Reading an antibody interface with a PsiF repeat protein, edit by edit

A phenylalanine on a helix of the target meets an arginine, an alanine and a leucine from two loops of the starting antibody. Around it lie more aromatic rings, acidic side chains and a loop with accessible backbone. The target is a PsiF repeat-containing protein from Bradyrhizobium, possibly a single domain of it, and the binder is an antibody Fv.

Target sequence: MTLDEVVDTINKQKSCESAMKVFQDCQLTASGDVQLGAAVEKKCEADFMPGLNTAQQQAYKREMRVCDQKYRNKSGTMYLSFAAFCRAEVAQRYSQRALKAAGPKAR

Starting design: VH: QITLKESGPTLVKPTQTLTLTCTFSGFSLNTRAISVSWIRQPPGKALEWLASIFWEDEKVNNPSLKSRLTVTKDTSKNQVVLTMTNMDPVDTATYYCARRSFLVFSPPDVFVWGQGTLVTVSS VL: DIQMTQSPSSLSTSVGDRVTITCRASQGIYLDLAWYQQKPGKAPKLLIYAADILASGVASRFSGSGSGTDFTFTISSLQPEDVATYFCQQYDFISFTFGQGTKLEIK

Modelled complex:
Amino acid sequence: MTLDEVVDTINKQKSCESAMKVFQDCQLTASGDVQLGAAVEKKCEADFMPGLNTAQQQAYKREMRVCDQKYRNKSGTMYLSFAAFCRAEVAQRYSQRALKAAGPKAR
Amino acid sequence: QITLKESGPTLVKPTQTLTLTCTFSGFSLNTRAISVSWIRQPPGKALEWLASIFWEDEKVNNPSLKSRLTVTKDTSKNQVVLTMTNMDPVDTATYYCARRSFLVFSPPDVFVWGQGTLVTVSS
Amino acid sequence: DIQMTQSPSSLSTSVGDRVTITCRASQGIYLDLAWYQQKPGKAPKLLIYAADILASGVASRFSGSGSGTDFTFTISSLQPEDVATYFCQQYDFISFTFGQGTKLEIK
């Protein structure tokens, strides 16, 4: 299975949660984790980004920056992977909050 | 549910090599964003980190003990093995294995510990 | 290597009192600090991680604060079952360093 095929698999997931699981369970080398993490972020952002006001968007960007700054002075594939998972987790957390706020209401 | 259990000898003679096995369930060593670590606690003293093994097969040993420590994994058996050479009475301690998650904001169990096993080093 | 200096080494107070324990790291560790409770013969129990996040199932009287090098652990109202040794752990990088512990007793 190629990196592009795993990205496609993530993009086809029905939920942010299942996309994150594909990412975490991936058996490729960690060199692609930046790309896989970005795909998960995009998938999860669809759940919440349209509903954020400007202040909330800035808060989200600050949390993402924390992930990047935590590992910015480290080198090696493992630390890029750590940052990718940190960022994906922030997006997942925002998706979970948005879905919980929508509640069980049917349309 | 995640569980870990340490197994191996409880008594070792000085100069012998200690081999401890951590057997776990509820996660795989192929799962990203985790590591398994060995930590010890001499009776009445602070905990001391010994070594960690990561999903990338990367291994990191405590520099003060690095030449004495080897950590290996067997993914098919859900096991991590610690080997520590040239044991001395000062190495008497309870030995723990623990799983660390690098996911901080999702599941609140960042560290999950085994019950520990006491290893006594004496003649 | 990051050294953790914990204070005090022991503390004896009354039920209902506020308890404060501090840890100082020899260099910045951002928010990567955990607090543990340990009773004799037992494995450590995680109370707080990421400096101020309460672990699942942990009573709300426990809290943490701080960032960088200076961290504080607080029990807002001491209970009889809180008699234990408490210690901090840094996990900023791939290694761990633990504080020497604070033995907490009730007078």

Every structure and effect on binding here is computed, not measured. Binder residues are marked HC for heavy chain or LC for light chain, and unmarked residues belong to the target. Numbering is sequential along each chain. Each mutant is built from, and compared with, the best design so far, called the baseline.

The first mutant pairs HC T31->N in CDR-H1 with LC D32->E in CDR-L1. Predicted outcome: loss of affinity. In the baseline, HC T31 rests against Q24 and LC D32 forms a salt bridge with K70. The mutant cannot be placed reliably on the target, so its contacts are unknown. Asparagine may pack less well, or the longer acid may misalign the bridge, but neither edit can be blamed alone. Both are dropped.

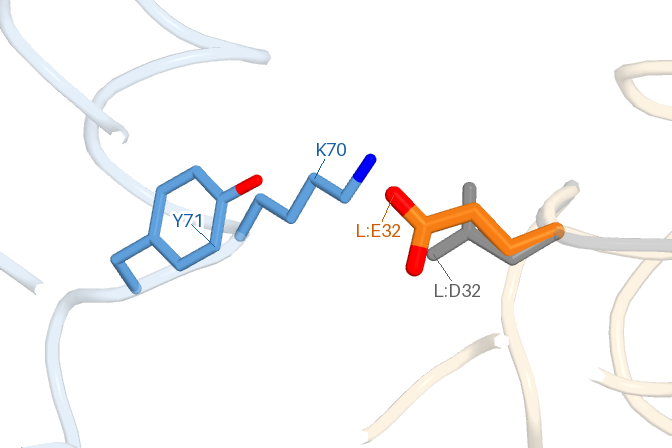
LC D32->E near K70 and Y71, with the mutant laid onto the baseline pose, the old side chain in gray, the new one in orange and target residues in blue. Each close-up shows one of several predicted models, with close polar atoms joined by dashes; the text counts only contacts that most of the models share.

HC L103->H, in CDR-H3, is predicted to be strongly unfavorable for binding. The leucine lies against Q24, F85 and E89, all on helices. Histidine replaces a branched hydrocarbon with a flat, polar ring, which probably suits this surface poorly, though there is no dependable pose to inspect. The baseline keeps leucine.

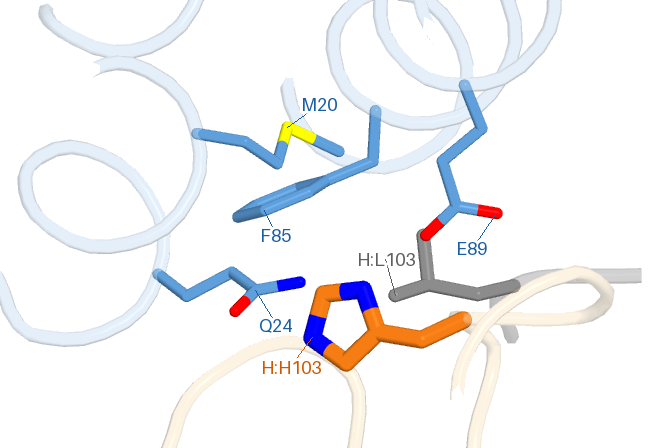
HC L103->H with target residues M20, Q24, F85 and E89.

Flag on HC E58->S, in CDR-H2: a large predicted affinity loss. The glutamate leans on M78, a reminder that charged side chains also have carbons to pack with. Serine may be too short to do the same, but the mutant's position is too uncertain to confirm it. The edit is set aside.

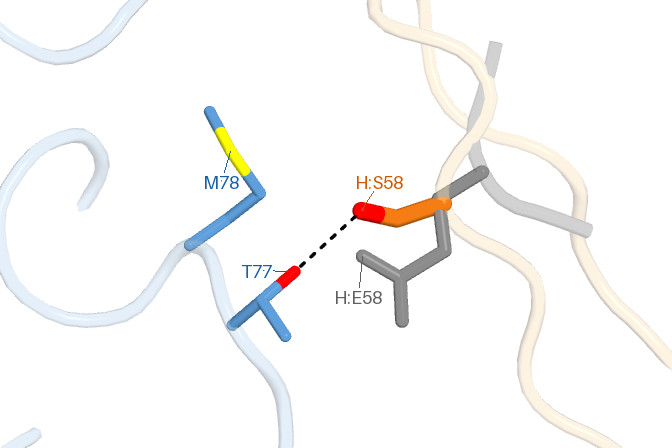
HC E58->S beside target residues T77 and M78.

HC F105->L, in CDR-H3, is likely an improvement in modelled binding. The phenylalanine touches E89 and R93, and its backbone hydrogen bonds to E89. Leucine preserves all of this and also reaches Q92, while LC Y30 loses its contact with V66. A smaller, branched side chain seems to settle better along this helix. This mutant becomes the baseline.

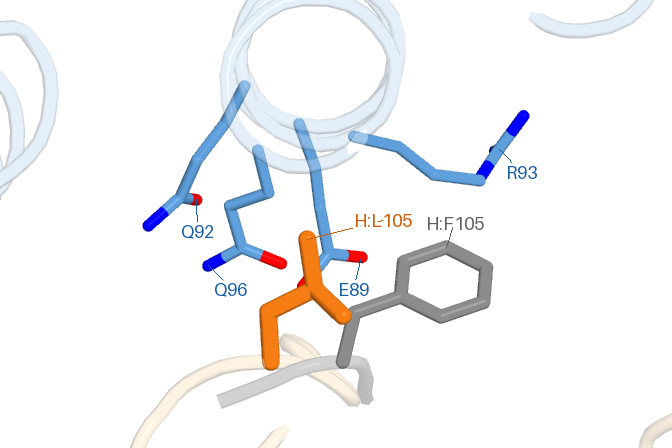
HC F105->L against target residues E89, Q92, R93 and Q96, with the old binder laid onto the new pose.

For binding to the target, HC I34->S in CDR-H1 is predicted to be neutral. Neither side chain makes a consistent contact with the target. Elsewhere, gains such as a hydrogen bond from HC E58 to Y79 come with losses such as that from HC E56 to the A30 backbone, and these may roughly cancel. The baseline is unchanged.

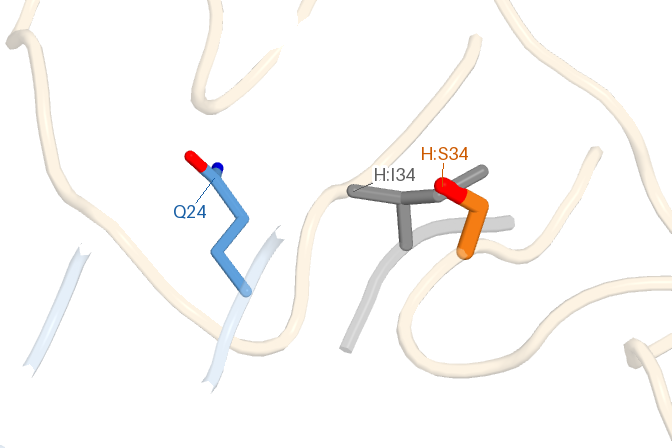
HC I34->S, shown with target residue Q24.

The next mutant combines HC F102->Y and HC L103->R in CDR-H3. Predicted outcome: a large loss of affinity. The original pair covers F82 and F85, with the leucine also touching Q24 and E89. No trustworthy pose emerges for the mutant. A long, charged arginine is a plausible misfit against F85, though its effect cannot be separated from the tyrosine's. Neither edit is kept.

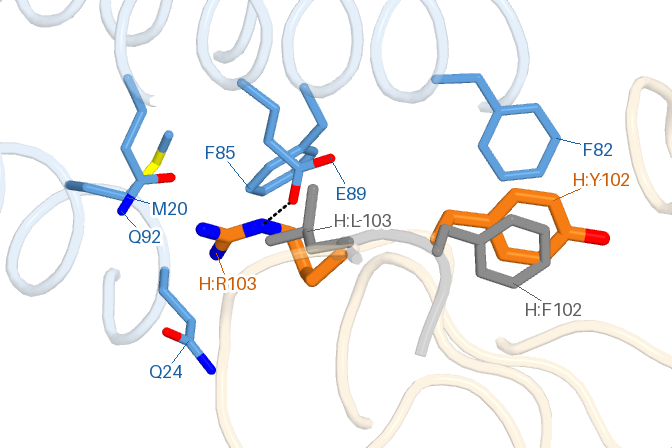
HC L103->R and HC F102->Y among target residues M20, Q24, F82, F85, E89 and Q92.

HC S106->Q, in CDR-H3, is computed to be neutral for binding. Serine only grazes Q24 and E89. Glutamine extends to M20 and Q92 as well, but just as lightly, so its extra length apparently buys no firm interaction. Serine stays.

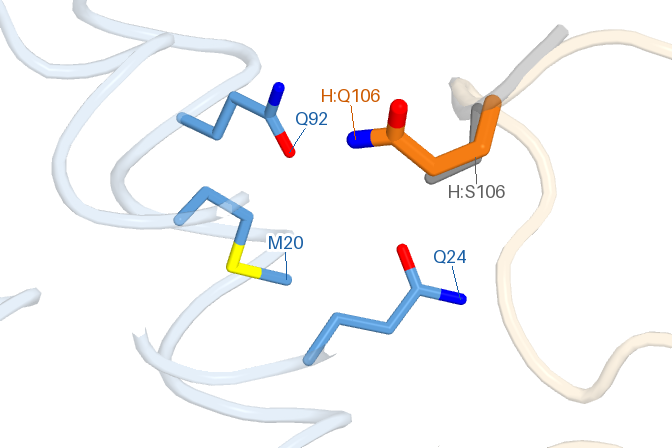
HC S106->Q near target residues M20, Q24 and Q92.

Flag on HC N30->S, in CDR-H1: a possible no-op for predicted affinity. Asparagine brushes C26 and Q27 in the target's loop. Serine makes a hydrogen bond to Q27, while HC W55 loses its packing against M78. A new hydrogen bond often adds little, since both partners must give up bonds to water. The edit is not carried forward.

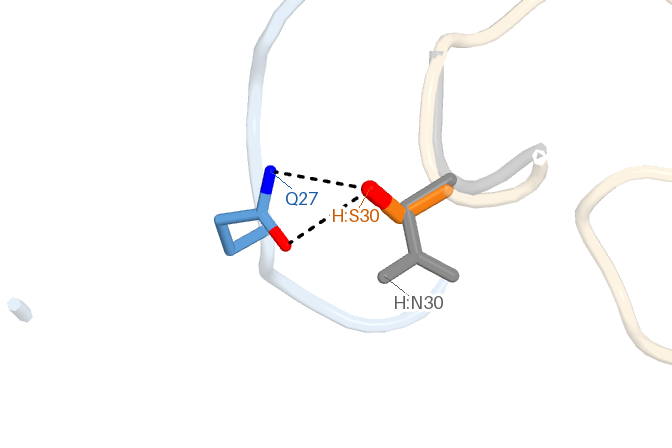
HC N30->S beside target residue Q27.

HC L103->Q is likely a major setback for modelled binding. Glutamine still lies against Q24 and F85 and adds a hydrogen bond to Q24, but it lacks leucine's contact with E89. Nearby, HC R32 loses its packing with Q24 and its bond to the L28 backbone. A polar amide appears to be a poor substitute for hydrocarbon here, even when it finds a partner. The baseline stands.

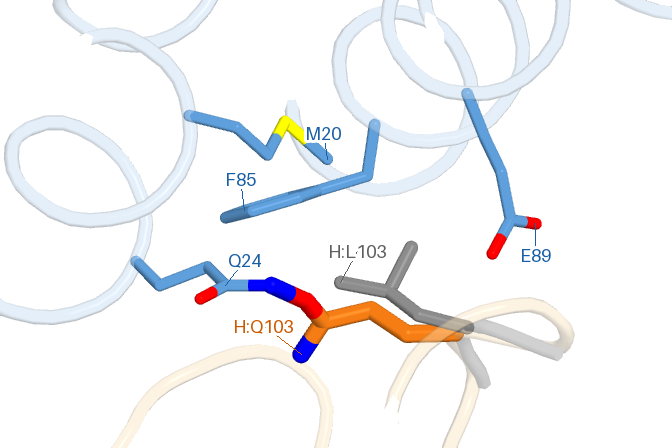
HC L103->Q with target residues M20, Q24, F85 and E89.

For binding to the target, HC L103->E is predicted to be highly detrimental. Leucine's seat on Q24, F85 and E89 gives way to no well-defined arrangement. In the old pose, glutamate would bring a negative charge up to both an aromatic ring and another acid, which may explain the result. The edit is discarded.

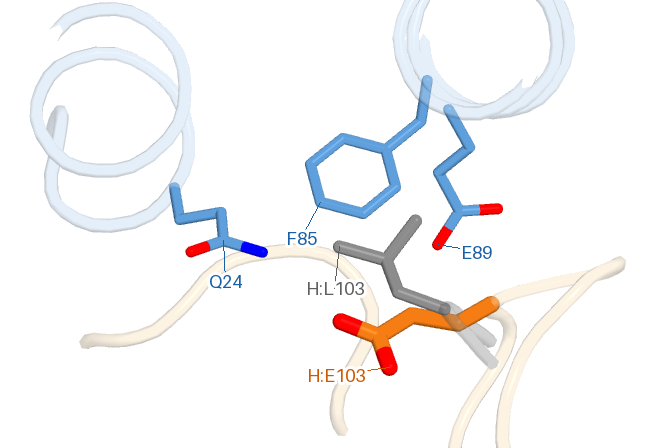
HC L103->E with target residues Q24, F85 and E89.

Another mutant joins HC L103->E to HC V104->N. Predicted outcome: a large loss of affinity. In the baseline, the HC V104 backbone bonds to E89, next to the leucine's packing site. The mutant's contacts cannot be read with confidence. Since the glutamate alone already brings a large loss, all this shows about asparagine is that it provides no rescue. Neither edit is retained.

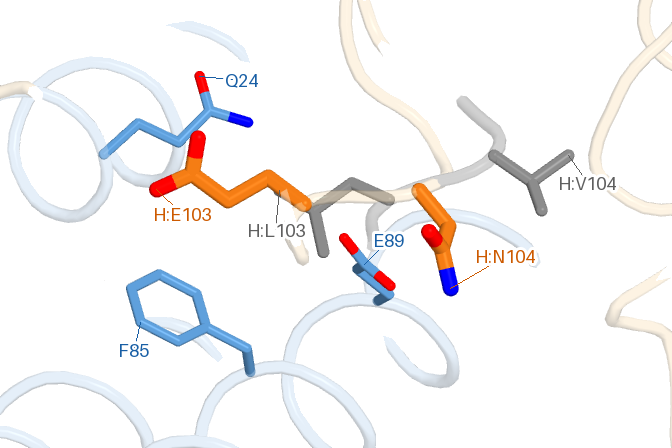
HC L103->E and HC V104->N near target residues Q24, F85 and E89.

HC R32->V, in CDR-H1, is expected to be very unfavorable for binding. Arginine forms a salt bridge with D33, hydrogen bonds to the backbone at Q24, C26 and L28, and lies against Q24, A30 and F85. Valine retains only the packing with Q24. The pose shifts, with HC E56 leaving A30 and LC Y30 picking up E63 and V66. The position seems to need both reach and a polar tip, so arginine remains.

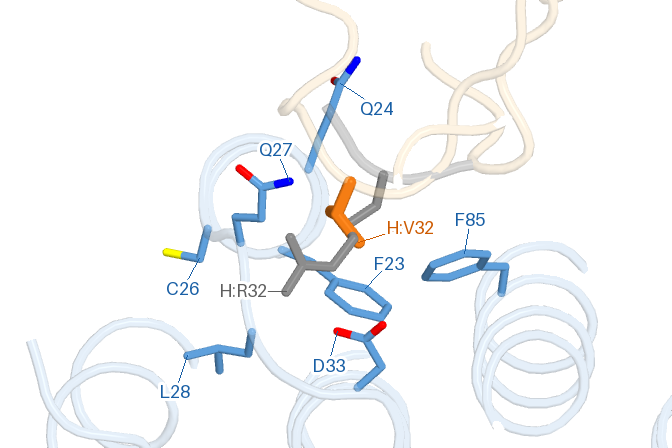
HC R32->V among target residues F23, Q24, C26, Q27, L28, D33 and F85.

Flag on HC R32->H with HC V104->K: a predicted affinity loss. Histidine stays against F85 and bonds to the F23 backbone, but it offers D33 a hydrogen bond in place of a salt bridge. Lysine makes its own salt bridge with E89, yet its backbone bonds to Q92 instead of E89, and HC L103 and HC L105 lose their hold on E89. Either rearrangement could account for the loss. The baseline takes neither edit.

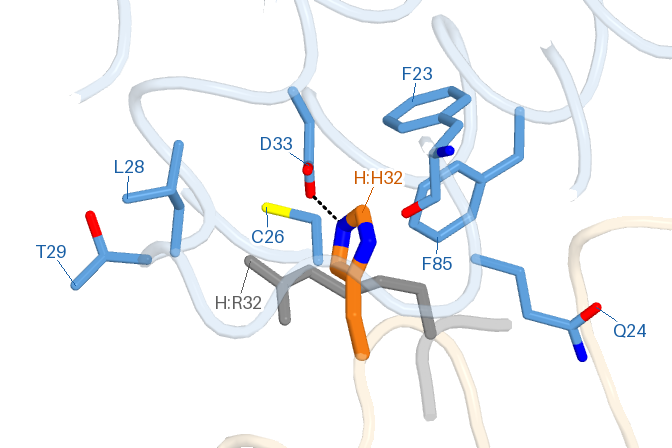
HC R32->H among target residues F23, Q24, C26, L28, T29, D33 and F85.

HC W55->Y, in CDR-H2, is likely an improvement in computed binding. Tryptophan lies across M78, S81 and F82. Tyrosine sits against M78 and A30 and hydrogen bonds to S81, suggesting that a smaller ring with a hydroxyl better matches this partly polar patch. Meanwhile LC Y30 regains V66, and LC F93 comes off Y79. This mutant becomes the baseline.

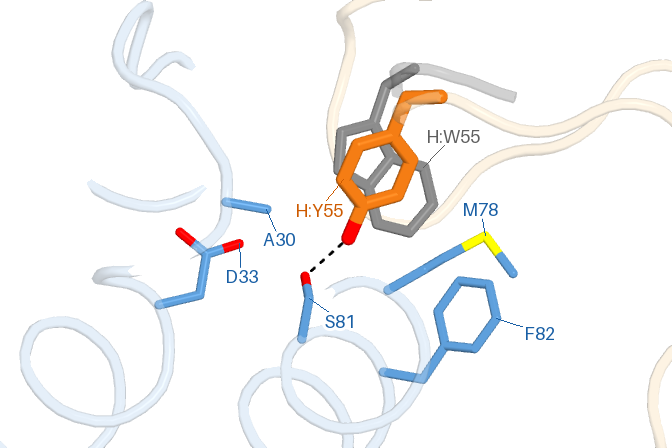
HC W55->Y with target residues A30, D33, M78, S81 and F82.

For binding to the target, HC R32->K together with LC F93->S in CDR-L3 is predicted to be beneficial. Lysine keeps the salt bridge with D33, the bond to the L28 backbone and the packing against Q24 and F85. Relative to arginine in the current baseline, it gives up bonds to C26 and T29 and gains backbone bonding with Q24. On the light chain, a ring resting against K74 becomes a hydroxyl that hydrogen bonds to it, and LC Y30 gains contact with K70. Either edit could supply the benefit, and both enter the baseline.

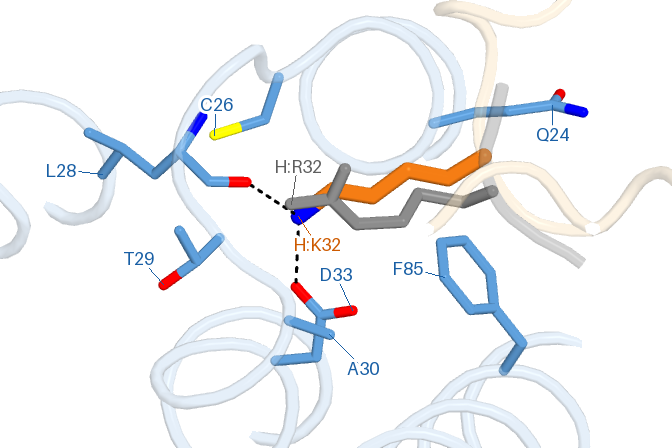
HC R32->K among target residues Q24, C26, L28, T29, A30, D33 and F85.

The next mutant carries HC T31->E and HC F102->Y. Predicted outcome: loss of affinity. Threonine sits against Q24, which glutamate only skims, while tyrosine meets F82 as phenylalanine does. The weaker contact with Q24 is the visible difference, but the added hydroxyl could have a cost of its own. Both edits are left out.

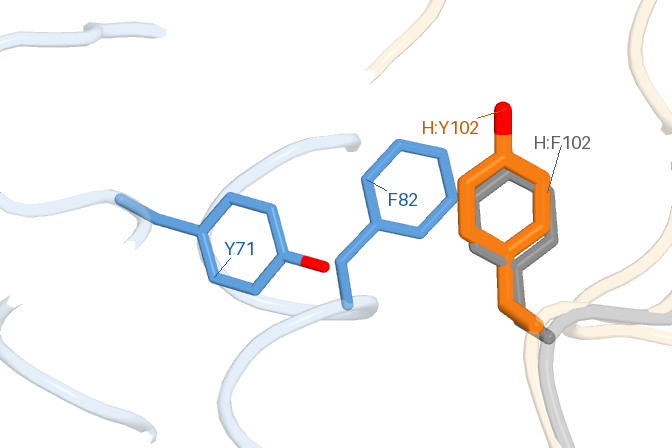
HC F102->Y beside target residues Y71 and F82.

HC V104->E is modelled as unfavorable for binding. Glutamate keeps valine's backbone bond to E89 and gains a salt bridge with R93, but its charge also sits close to that of E89. Farther away, HC Y55 leaves S81 and F82, and both it and HC N30 form bonds with Q27. Repulsion and the lost contacts plausibly outweigh the new bridge. Valine stays.

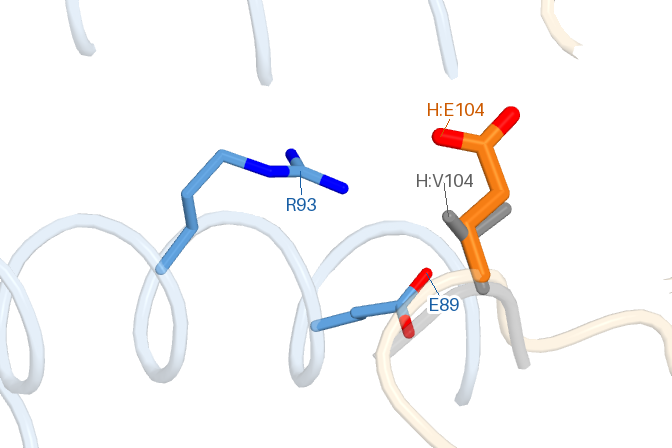
HC V104->E with target residues E89 and R93.

The best design of the series carries HC R32->K, HC W55->Y, HC F105->L and LC F93->S. It is predicted to bind far better than the start, and its interface is modelled with confidence.

Final design: VH: QITLKESGPTLVKPTQTLTLTCTFSGFSLNTKAISVSWIRQPPGKALEWLASIFYEDEKVNNPSLKSRLTVTKDTSKNQVVLTMTNMDPVDTATYYCARRSFLVLSPPDVFVWGQGTLVTVSS VL: DIQMTQSPSSLSTSVGDRVTITCRASQGIYLDLAWYQQKPGKAPKLLIYAADILASGVASRFSGSGSGTDFTFTISSLQPEDVATYFCQQYDSISFTFGQGTKLEIK

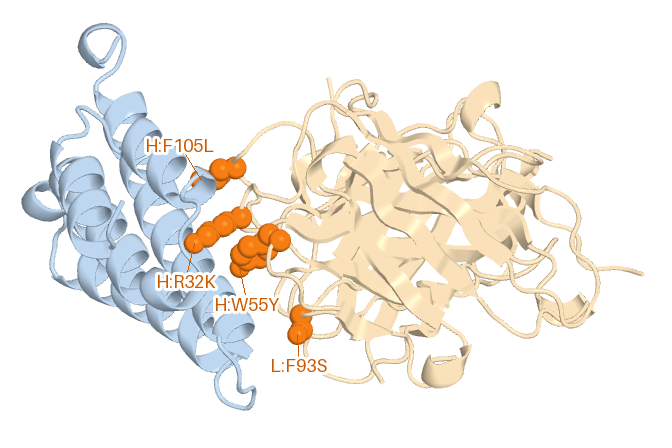
The whole final complex, with the target in pale blue, the binder in pale orange and side chains that differ from the start as orange spheres.

The predictions favor a binder that covers the target's aromatic rings with nonpolar side chains. The clearest preference is for leucine at HC 103, against Q24, F85 and E89, where every polar or charged replacement tried fares far worse. HC A33 also touches F85, while HC F54, HC F102 and LC I94 gather around F82, although no mutant isolates their contributions. At HC 32, the favored side chain is long and positive, able to cross F85 and pair with D33, as lysine and arginine both do.

Around this center, the predictions favor tyrosine at HC 55 for its bond to S81, glutamate over serine at HC 58 against M78, and valine and leucine at HC 104 and HC 105, with their backbones bonded to E89. The best design also has HC T31 on Q24, LC D32 paired with K70 and LC S93 bonded to K74, choices tested only alongside other edits. The edits at HC 30, HC 34 and HC 106 make little predicted difference. The things to avoid are polarity at HC 103, a short nonpolar residue at HC 32, and an acid at HC 104 next to E89, even when it brings a new salt bridge.